# An antibody Fv against the GGDEF domain of PA2567

## The starting design and how it sits

The starting design is a 232-residue antibody Fv directed at the GGDEF domain of the cyclic di-GMP phosphodiesterase PA2567 from Pseudomonas aeruginosa. All structures and binding effects described here come from computation, not measurement.

Target sequence: GALTVIAADLLPLALLNTIIRTLGYPFSNDLMLEARDRIRAELPDFTLYKISPTRFGLLLPRQQQEETESVCLRLLRAFESPVVCRGIPIKANVGLGVLPLADDTLDGDQDWLRLVVSAADDARDRGVGWARYNPP

Starting design: VH: EVQLVQSGAEVKKPGESLKISCKGSGYTFTSYWVAWVRQMPGKGLEWMGMINIGNSVTRYSPSFQGQVTISADKSITTAYLQWSSLKASDTAMYYCAREDWKPYVPLAYWGQGTLVTVSS VL: DIVMTQTPLSSPVTLGQPASISCRSSQSLLSRYGFTFLSWLQQRPGQPPRLLIYKVSNRFSGVPDRFSGSGAGTDFTLKISRVEAEDVGVYYCMQSLESPLTFGGGTKVEIK

Predicted complex (target, then binder):
């Protein structure tokens, strides 16, 4: 059956780099761990994968694909409030990308990661919170 | 069909403990947030707090922090609201409410309510 | 905490006539991501609350089309186009943008 990938991009990389310069690398690492913990608290039934320094991934199997929008809205609402790291509130700038896949795509084609990340970047750029990948 | 069935009405004296329950059925996810809402006699609705059934993470309204305990038993999809020492001012109707994920809405489904009466 | 203020407190209405209920929030309910987290609940006499409208204007499953919601930002309205006897009760607006979730004080709709 089909599988849906959600990529959650929490901060533009430039903002992460600014945080590293001003508050240090250990702070930036703790910030991403706090964000991870917030996602885990909201969605405990989903395995969370680290994709990149600012991105996490979730997989929705076939049985749960109809709940994609609700997962996205739940995550976006969760990040309406700043992430408090060492007492310092940091506003996330979330973009969520959604990519439906066939079951065997993850094993043989790494292009799906680029596509889902592109959708997440698009969602952030357009200010809509989440977007399904729309092929050209 | 999503249903929330609450435990029955309670008549208690000040100082007694109490634990009331809200059992959910008719759904397959265990990651739902269940909230408790108080309605004092003749008054409106007050959100007391909520719990995620899947991981027992809890959040309380500041007005109720330290006044009640919210807990859950994931294996039977049940949330609980508990007082260690009831006061007469705890006399109220208590509702549980659960979110929906299709569409995503907090407090979409409501239990029938549990009337708690605390009097000498 | 976001304060929700409803008017009127009581709305006596003749059967078959419209009713309109206003809700004002102390701050915008528009999410940074473009969603507005405002709901309307109905509580009939002796019954638990029941969800009518979510995200400002979307009717929940099983809600008759005589109920409609509108508004933006801090100002929201629930309308009943033709009040029926079964519409008697108290109506609450609710915000779910942030914790604690908060409700309006309620508006009683009654048949005069």
């Amino acid at each position: 059956g089909a599988l849906t990938v959600i990529a959650a991009d929490l901060l533009p990389l430039a903002l992460l780099n600014t945080i590293i310069r001003t508050l240090g690398y250990p702070f930036s690492n703790d910030l991403m761990l706090e964000a991870r913990d917030r996602i885990r608290a909201e969605l405990p039934d989903f395995t969370l994968y680290k994709i990149s320094p600012t991105r996490f991934g979730l997989l929705l199997p076939r049985q749960q694909q109809e709940e994609t929008e609700s997962v996205c809205l739940r995550l976006l609402r969760a990040f309406e409030s700043p992430v408090v790291c060492r007492g310092i509130p940091i506003k996330a700038n979330v973009g969520l990308g959604v990519l439906p896949l066939a079951d065997d795509t993850l094993d043989g084609d790494q292009d799906w990661l680029r596509l889902v990340v592109s959708a997440a970047d698009d969602a952030r750029d357009r200010g809509v919170g989440w977007a399904r990948y729309n092929p050209p | 069909e999503v249903q929330l069935v609450q435990s029955g009405a309670e008549v208690k004296k000040p100082g007694e403990s109490l634990k009331i329950s809200c059992k959910g059925s008719g759904y397959t996810f265990t990651s739902y947030w269940v909230a408790w809402v108080r309605q004092m006699p003749g008054k409106g609705l007050e959100w007391m707090g909520m719990i995620n059934i899947g991981n027992s993470v809890t959040r309380y309204s500041p007005s109720f922090q330290g006044q009640v305990t919210i807990s859950a038993d994931k294996s039977i999809t049940t949330a609980y609201l508990q007082w260690s020492s009831l006061k007469a001012s705890d006399t109220a109707m208590y509702y549980c409410a659960r979110e929906d994920w299709k569409p995503y809405v907090p407090l979409a489904y409501w239990g029938q309510g549990t009337l708690v009466t605390v009097s000498s | 905490d976001i304060v929700m203020t409803q008017t009127p407190l009581s709305s006596p209405v003749t059967l078959g006539q419209p009713a309109s209920i206003s809700c004002r929030s102390s701050q915008s309910l528009l999410s940074r991501y473009g969603f507005t987290f405002l709901s309307w609940l109905q509580q009939r006499p002796g019954q638990p609350p029941r969800l009518l409208i979510y995200k400002v204007s979307n009717r929940f499953s099983g809600v008759p089309d005589r109920f409609s919601g509108s508004g933006a930002g801090t100002d929201f309205t629930l309308k009943i186009s033709r009040v029926e006897a079964e519409d008697v009760g108290v109506y609450y607006c609710m915000q779910s943008l942030e914790s604690p979730l908060t409700f309006g004080g309620g508006t009683k709709v009654e048949i005069k």

Numbering runs sequentially along each chain. Binder residues carry a VH or VL prefix; all others belong to the target.

The Fv lies along the target helix running from Glu66 to Phe79. VH Trp101 rests against Leu43, Phe46, Val71 and Arg74, while VH Glu99 and VH Lys102 form salt bridges with Arg74 and Glu66, respectively. CDR-H1 and CDR-H2 meet the loop around Pro44. CDR-L1 covers the far end of the helix, with VL Tyr33 against Leu76, Val94 and Gly129. Each variant is built on, and compared with, the best design so far, called the incumbent.

## CDR-H1 and CDR-H3

For VH p.Trp33Tyr/p.Tyr104Phe, predicted binding is greatly weakened relative to the starting design. Beforehand, VH Trp33 only grazes Ala41, Glu42 and Arg74, whereas VH Tyr104 lies along Ser70, Leu73, Arg74 and Arg77 and hydrogen-bonds to Arg77. The variant shrinks one ring system and removes the other's hydroxyl, but it cannot be placed reliably, so the cause is unresolved.

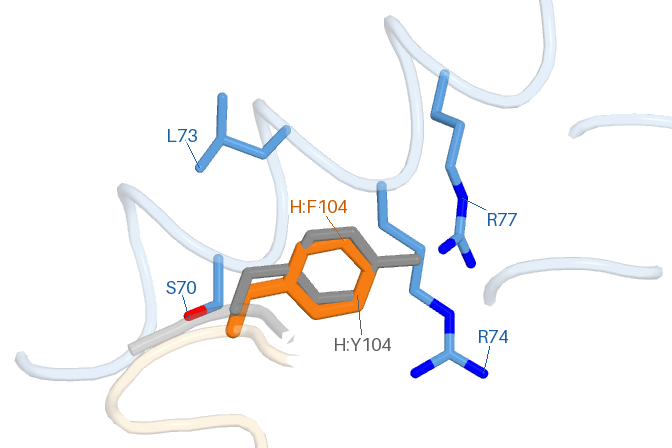
VH p.Tyr104Phe beside Ser70, Leu73, Arg74 and Arg77, with the old side chain gray, the new one orange and target residues blue, as in all close-ups. The close-ups each come from a single predicted structure, whose polar contacts are dashed; the text follows the consensus of the predictions, so the two can differ.

Modelled binding after VH p.Phe29Asn/p.Ser31Tyr is reduced, and the starting design stays. In it, VH Phe29 leans on Gln64 and Glu67, and VH Ser31 touches Pro44 and hydrogen-bonds to Asp45. Moving aromatic bulk from one position to the other may disturb the seating of CDR-H1, although no dependable pose is available to check this.

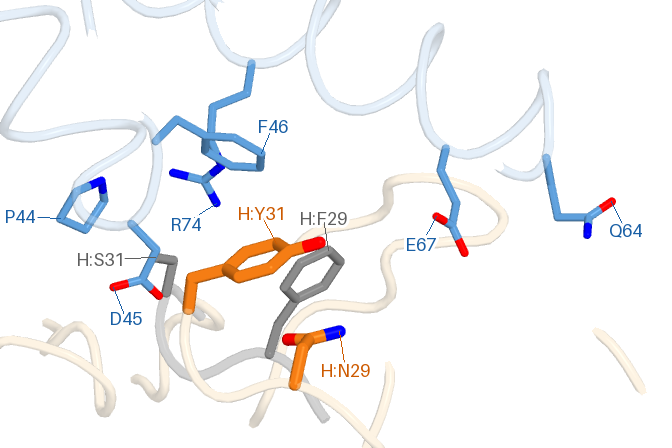
VH p.Phe29Asn/p.Ser31Tyr with Pro44, Asp45, Gln64 and Glu67 among the target residues shown.

The modelled complex suggests that VH p.Phe29Arg/p.Pro106Gln tightens binding, and this variant becomes the incumbent. VH Arg29 exchanges packing on Gln64 and Glu67 for a salt bridge with Asp45, while VH Gln106, like the proline, only brushes Arg77. The pose shifts: VH Glu99 gains a salt bridge with Arg77, and CDR-H2 leaves Pro44. A positive charge plausibly suits this acidic patch, but replacing proline may also free the CDR-H3 backbone, and the two effects cannot be separated.

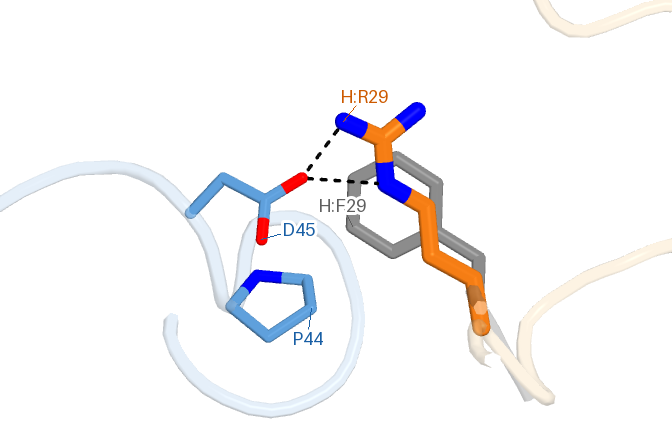
VH p.Phe29Arg near Pro44 and Asp45, with the old binder superposed on the new pose.

## CDR-L3 and the aromatic side chains

The variant VL p.Glu98Gln/p.Ser99Gln gives a probable loss of predicted affinity and is set aside. Neither position holds a stable target contact before or after. Elsewhere, VH Asn52 and VH Asn55 gain hydrogen bonds to the Ala41 backbone, so the contacts do not explain a decline.

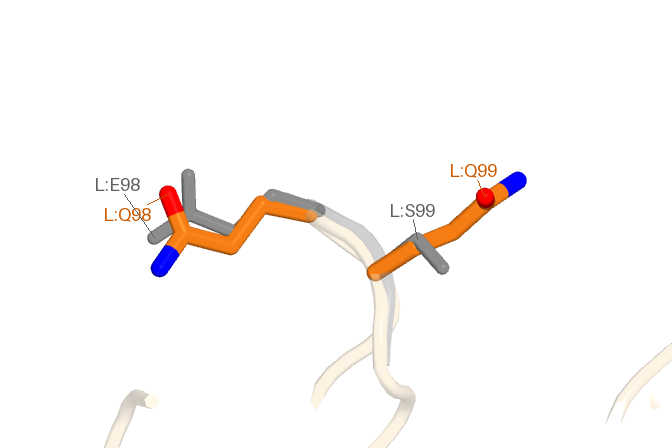
VL p.Glu98Gln/p.Ser99Gln, with the old binder superposed on the new pose and no target residue near enough to draw.

VH p.Trp101Lys/VL p.Phe35Val seems to hurt predicted binding severely. In the incumbent, VH Trp101 covers Leu43, Phe46, Ser70 and Arg74, and VL Phe35 meets Glu69 and Leu73; the variant has no reliable pose. Lysine would replace a broad ring with a positive charge near Arg74, and valine has less reach than phenylalanine. Either could contribute.

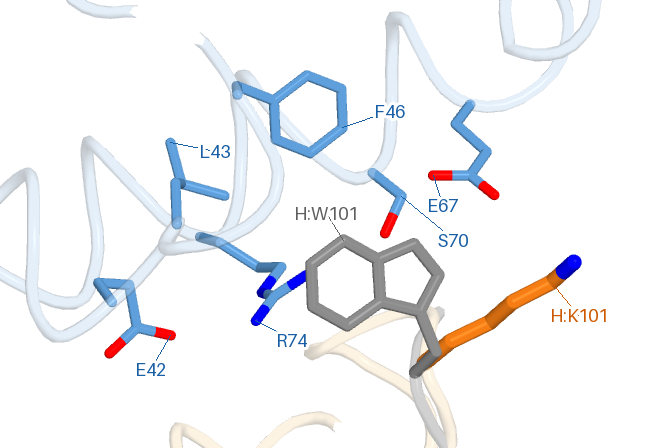
VH p.Trp101Lys with Glu42, Leu43, Phe46, Glu67, Ser70 and Arg74.

For VH p.Ser31Tyr/p.Trp101Tyr, predicted binding is essentially unchanged, and the incumbent stands. VH Tyr101 loses the tryptophan's contact with Leu43 and Phe46 but stays against Ser70 and hydrogen-bonds to the Glu66 backbone. Where VH Ser31 touches Glu42, VH Tyr31 spreads over Pro44, Phe46, Glu67 and Arg74 in a shifted pose. One ring may thus make up for surface that the other vacates.

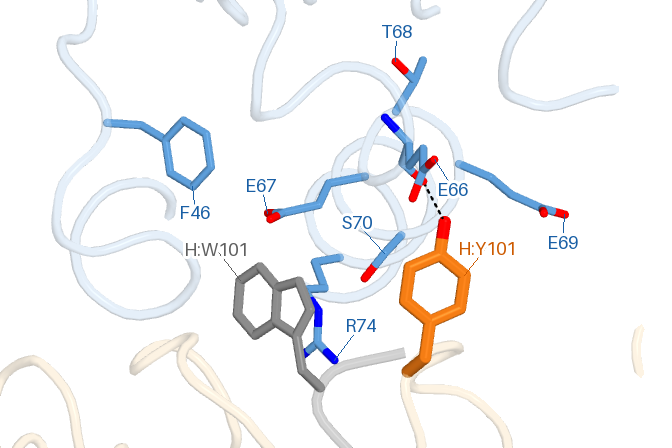
VH p.Trp101Tyr with Phe46, Arg74 and the stretch from Glu66 to Ser70.

Computed binding after VH p.Trp33Tyr/VL p.Pro100Ser is improved, and both substitutions carry forward. VH Tyr33 settles against Arg77, which the tryptophan scarcely reaches; aromatic rings generally pair well with arginine's flat, charged end. VL Ser100 has no steady target contact, nor does the proline, but neighbouring VL Ser99 gains a hydrogen bond to Glu80. The benefit could come from ring fit, a more flexible CDR-L3, or both.

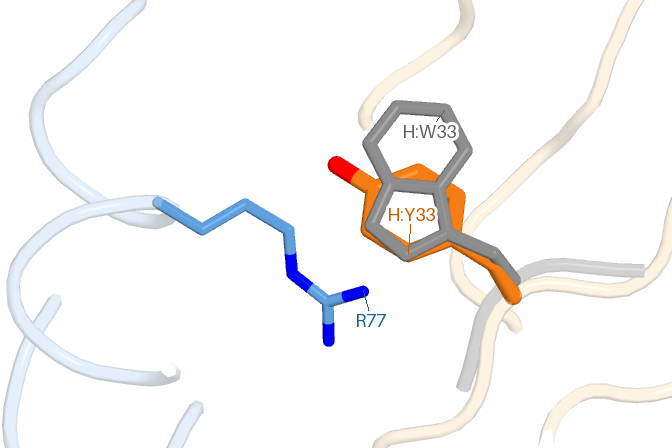
VH p.Trp33Tyr beside Arg77.

## The Ala41–Pro44 edge and the charged side chains

The modelled complex suggests that VH p.Ile53Leu does not appreciably change binding, and it is not retained. Neither isomer engages the target steadily. VH Ser31 trades packing on Glu42 for contacts with Ala41 and Pro44, with no evident net effect.

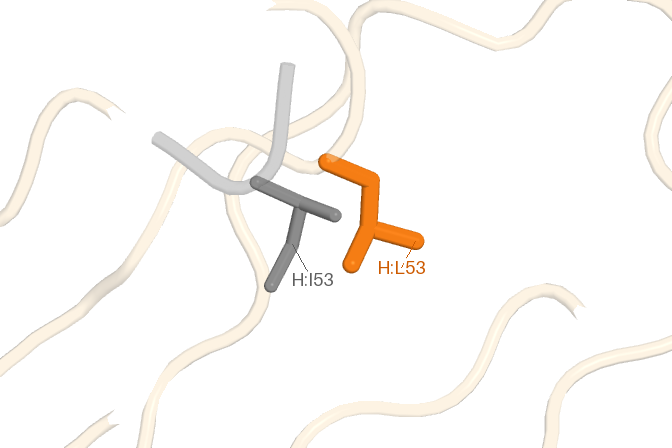
VH p.Ile53Leu, with no target residue near enough to draw.

The variant VH p.Glu99Gln/p.Asp100His gives a large loss of predicted affinity. In the incumbent, VH Glu99 forms salt bridges with Arg74 and Arg77, while VH Asp100 only skims Arg74. The variant yields no trustworthy pose. Removing negative charge opposite these arginines is a likely cause, though the histidine could also disturb the loop.

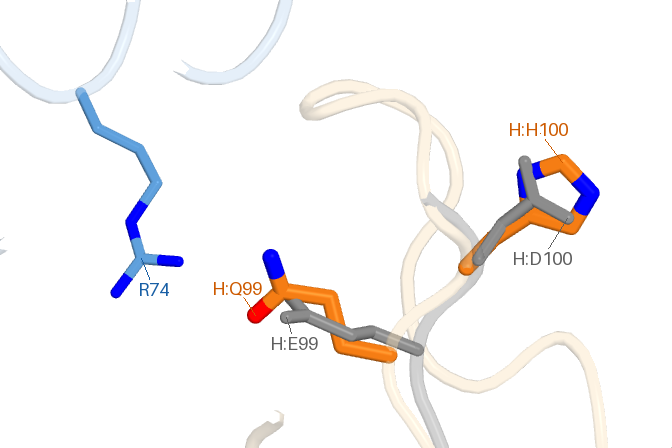
VH p.Glu99Gln/p.Asp100His near Arg74, with the old binder superposed on the new pose.

On its own, VH p.Ser31Tyr seems neutral for predicted binding and is not kept. The serine's hydrogen bonds and packing with Glu42 give way to tyrosine packing against Ala41 and Pro44, while the residue's backbone still bonds to Arg74. This edge appears to accept polar and nonpolar contact about equally.

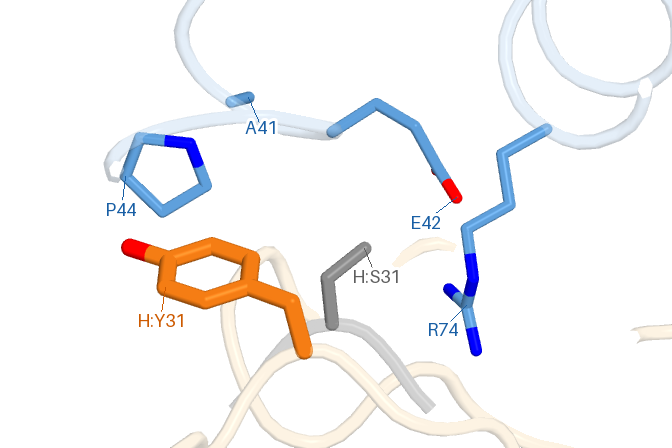
VH p.Ser31Tyr with Ala41, Glu42, Pro44 and Arg74.

For VL p.Glu98Asp, predicted binding is about level with the incumbent, which remains. The glutamate has only marginal contact with Glu80, and the aspartate puts its negative charge close to it. Any repulsion may be small, or offset by new contacts such as VH Trp101 against Glu67.

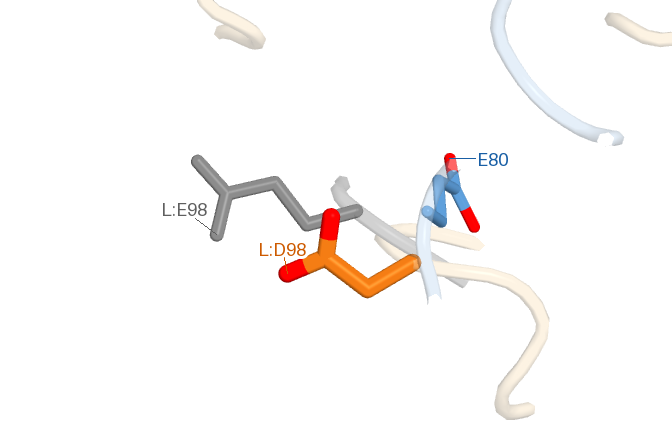
VL p.Glu98Asp beside Glu80.

Modelled binding after VH p.Glu99Asp/p.Pro103Ser is reduced. The shorter VH Asp99 keeps the salt bridge with Arg74 but loses that with Arg77. VH Pro103 rests on Ser70, Leu73 and Arg74, whereas serine merely grazes Ser70. The pose shifts, and VH Tyr33 comes off Arg77. Shorter reach and lost proline packing are both plausible causes.

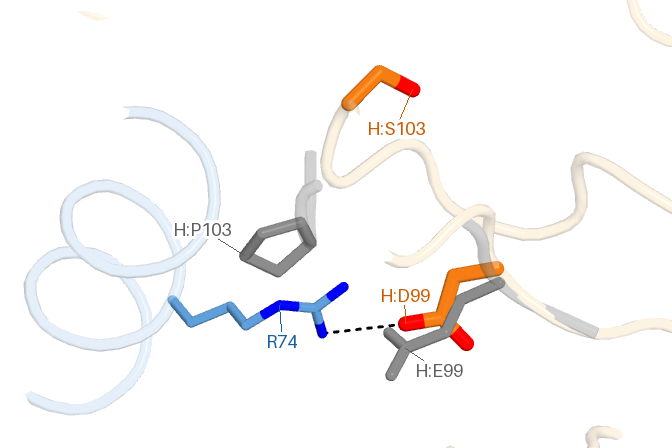
VH p.Glu99Asp/p.Pro103Ser near Arg74, with the old binder superposed on the new pose.

## CDR-H3 and the VL loops along the helix

The modelled complex suggests that VH p.Tyr104Phe leaves binding about the same, so the incumbent stays. The ring still lies on Glu69 and Leu73 but no longer hydrogen-bonds to Glu69, which gains a salt bridge with VL Lys55. The hydroxyl appears dispensable here. Because VH Tyr33 is already present, this design contains both substitutions of the first variant, whose large penalty therefore seems to depend on the surrounding sequence.

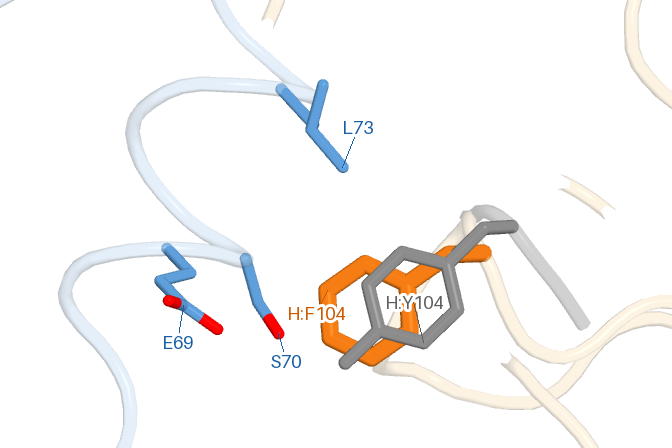
VH p.Tyr104Phe with Glu69, Ser70 and Leu73.

The variant VH p.Asn55Ser/p.Tyr104Phe gives a loss of predicted affinity. VH Asn55 lightly touches Ala41 and Glu42, and serine only Ala41. VH Phe104 keeps Leu73 but loses Glu69 altogether. Since the phenylalanine alone is neutral, the serine or the combination is implicated, although such faint contacts offer little explanation.

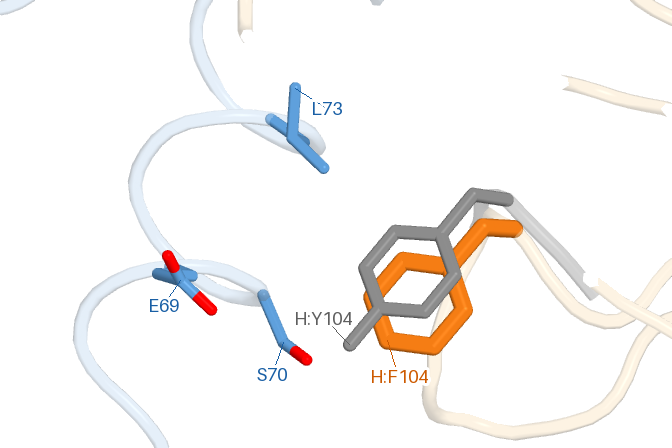
VH p.Tyr104Phe in the double variant, with Glu69, Ser70 and Leu73.

VL p.Leu97Asn seems to help predicted binding and joins the incumbent. By this stage the leucine has no persistent target contact, and asparagine only just reaches Arg77 and Glu80. The pose shifts, with VH Tyr33 leaving Arg77 to pack against and hydrogen-bond with Glu42. A small amide may suit these charged neighbours better than leucine, but the gain could be largely indirect.

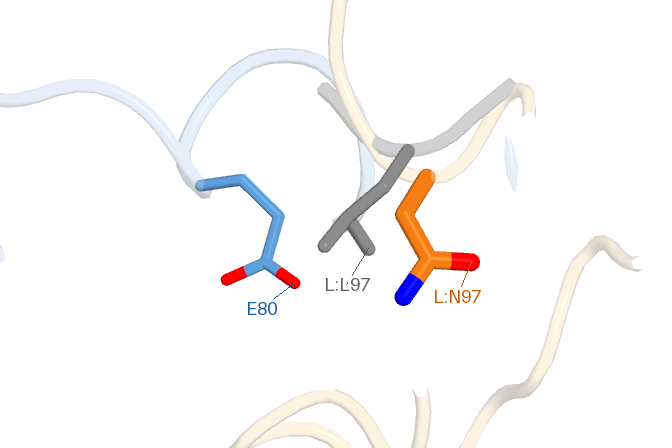
VL p.Leu97Asn near Glu80, with the old binder superposed on the new pose.

For VL p.Tyr33Lys/p.Glu98Asp, predicted binding is sharply weakened relative to the incumbent. VL Tyr33 nestles among Leu76, Phe79, Val94 and Gly129 and hydrogen-bonds to the backbone of Ala92, Val94 and Gly129. Lysine retains only Leu76, in a shifted pose. VL Asp98 also lacks the bond that the glutamate's backbone makes to Arg77. Losing the ring is the likelier cause, as the aspartate is tolerated earlier, albeit in a different pose.

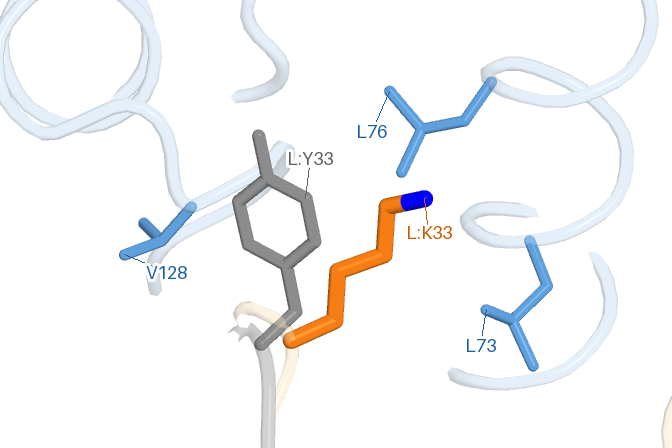
VL p.Tyr33Lys with Leu73, Leu76 and Val128, the old binder superposed on the new pose.

Computed binding after VH p.Lys102Tyr is much the same, and the lysine is kept. Its salt bridge and packing with Glu66 are replaced by tyrosine contacts with Glu67 and Ser70, including a hydrogen bond to Glu67. VH Arg29 meanwhile loses its own salt bridge with Glu67, so gains and losses may cancel.

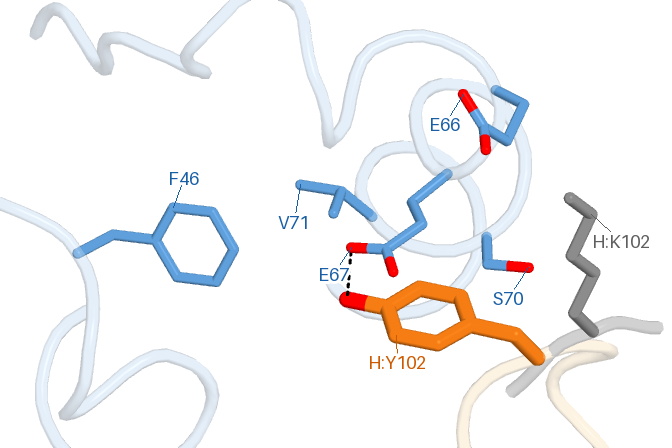
VH p.Lys102Tyr with Phe46, Glu66, Glu67, Ser70 and Val71.

The modelled complex suggests that VH p.Trp101Glu greatly loosens binding. The tryptophan covers Leu43, Phe46 and Arg74, and its backbone bonds to Ser70. Glutamate makes only glancing contact with Arg74, and the Fv adopts a different pose. Despite the nearby arginine, this site appears to favor a broad nonpolar surface over a complementary charge.

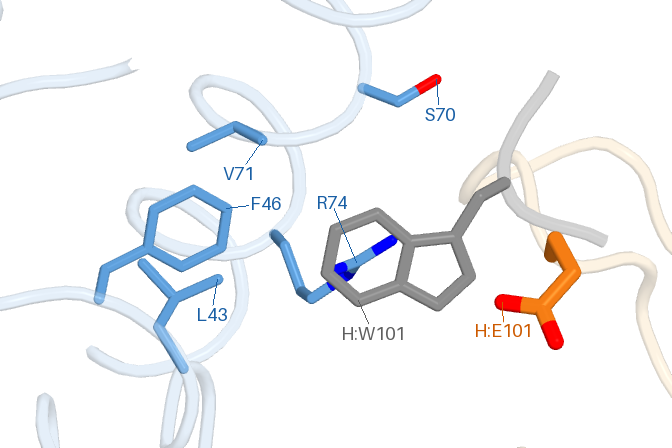
VH p.Trp101Glu with Leu43, Phe46, Ser70, Val71 and Arg74.

## The complete interface

The best design carries VH p.Phe29Arg/p.Trp33Tyr/p.Pro106Gln and VL p.Leu97Asn/p.Pro100Ser. It is predicted to bind far better than the starting design, and its interface is modelled with confidence.

Final design: VH: EVQLVQSGAEVKKPGESLKISCKGSGYTRTSYYVAWVRQMPGKGLEWMGMINIGNSVTRYSPSFQGQVTISADKSITTAYLQWSSLKASDTAMYYCAREDWKPYVQLAYWGQGTLVTVSS VL: DIVMTQTPLSSPVTLGQPASISCRSSQSLLSRYGFTFLSWLQQRPGQPPRLLIYKVSNRFSGVPDRFSGSGAGTDFTLKISRVEAEDVGVYYCMQSNESSLTFGGGTKVEIK

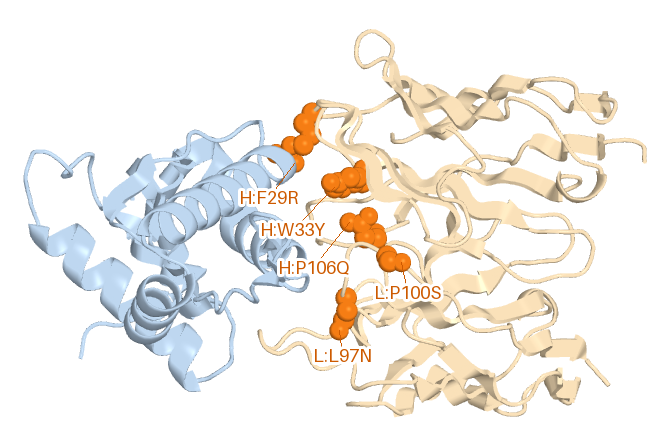
The whole final complex, with the target pale blue, the binder pale orange and side chains that differ from the start as orange spheres.

The predictions favor a binder with aromatic anchors and an acidic side chain facing the helix's arginines. VH Trp101 covers the Leu43 and Phe46 patch, while VL Tyr33 combines packing around Leu76 and Val94 with hydrogen bonds to the target backbone. VH Glu99 pairs with Arg74, and the rings of VH Tyr104, VL Phe35 and VL Phe37 cover Leu73 and Arg77.

Around this core, the favored design meets the acidic rim with basic side chains: VH Arg29 at Glu67, VH Arg59 at Glu42, VH Lys102 at Glu66 and VL Lys55 at Glu69. It also places VH Tyr33 against Glu42 and the small, polar VL Asn97 near Arg77 and Glu80. VH Ser31 and VH Lys102 each tolerate tyrosine, and VH Tyr104 tolerates phenylalanine as a lone substitution.

The predictions argue against putting charged residues in place of either aromatic anchor. Neutralizing or shortening VH Glu99 also looks unfavorable, although that evidence, like that for VL Tyr33, comes from paired substitutions. A substitution tolerated alone should not be assumed harmless in combination.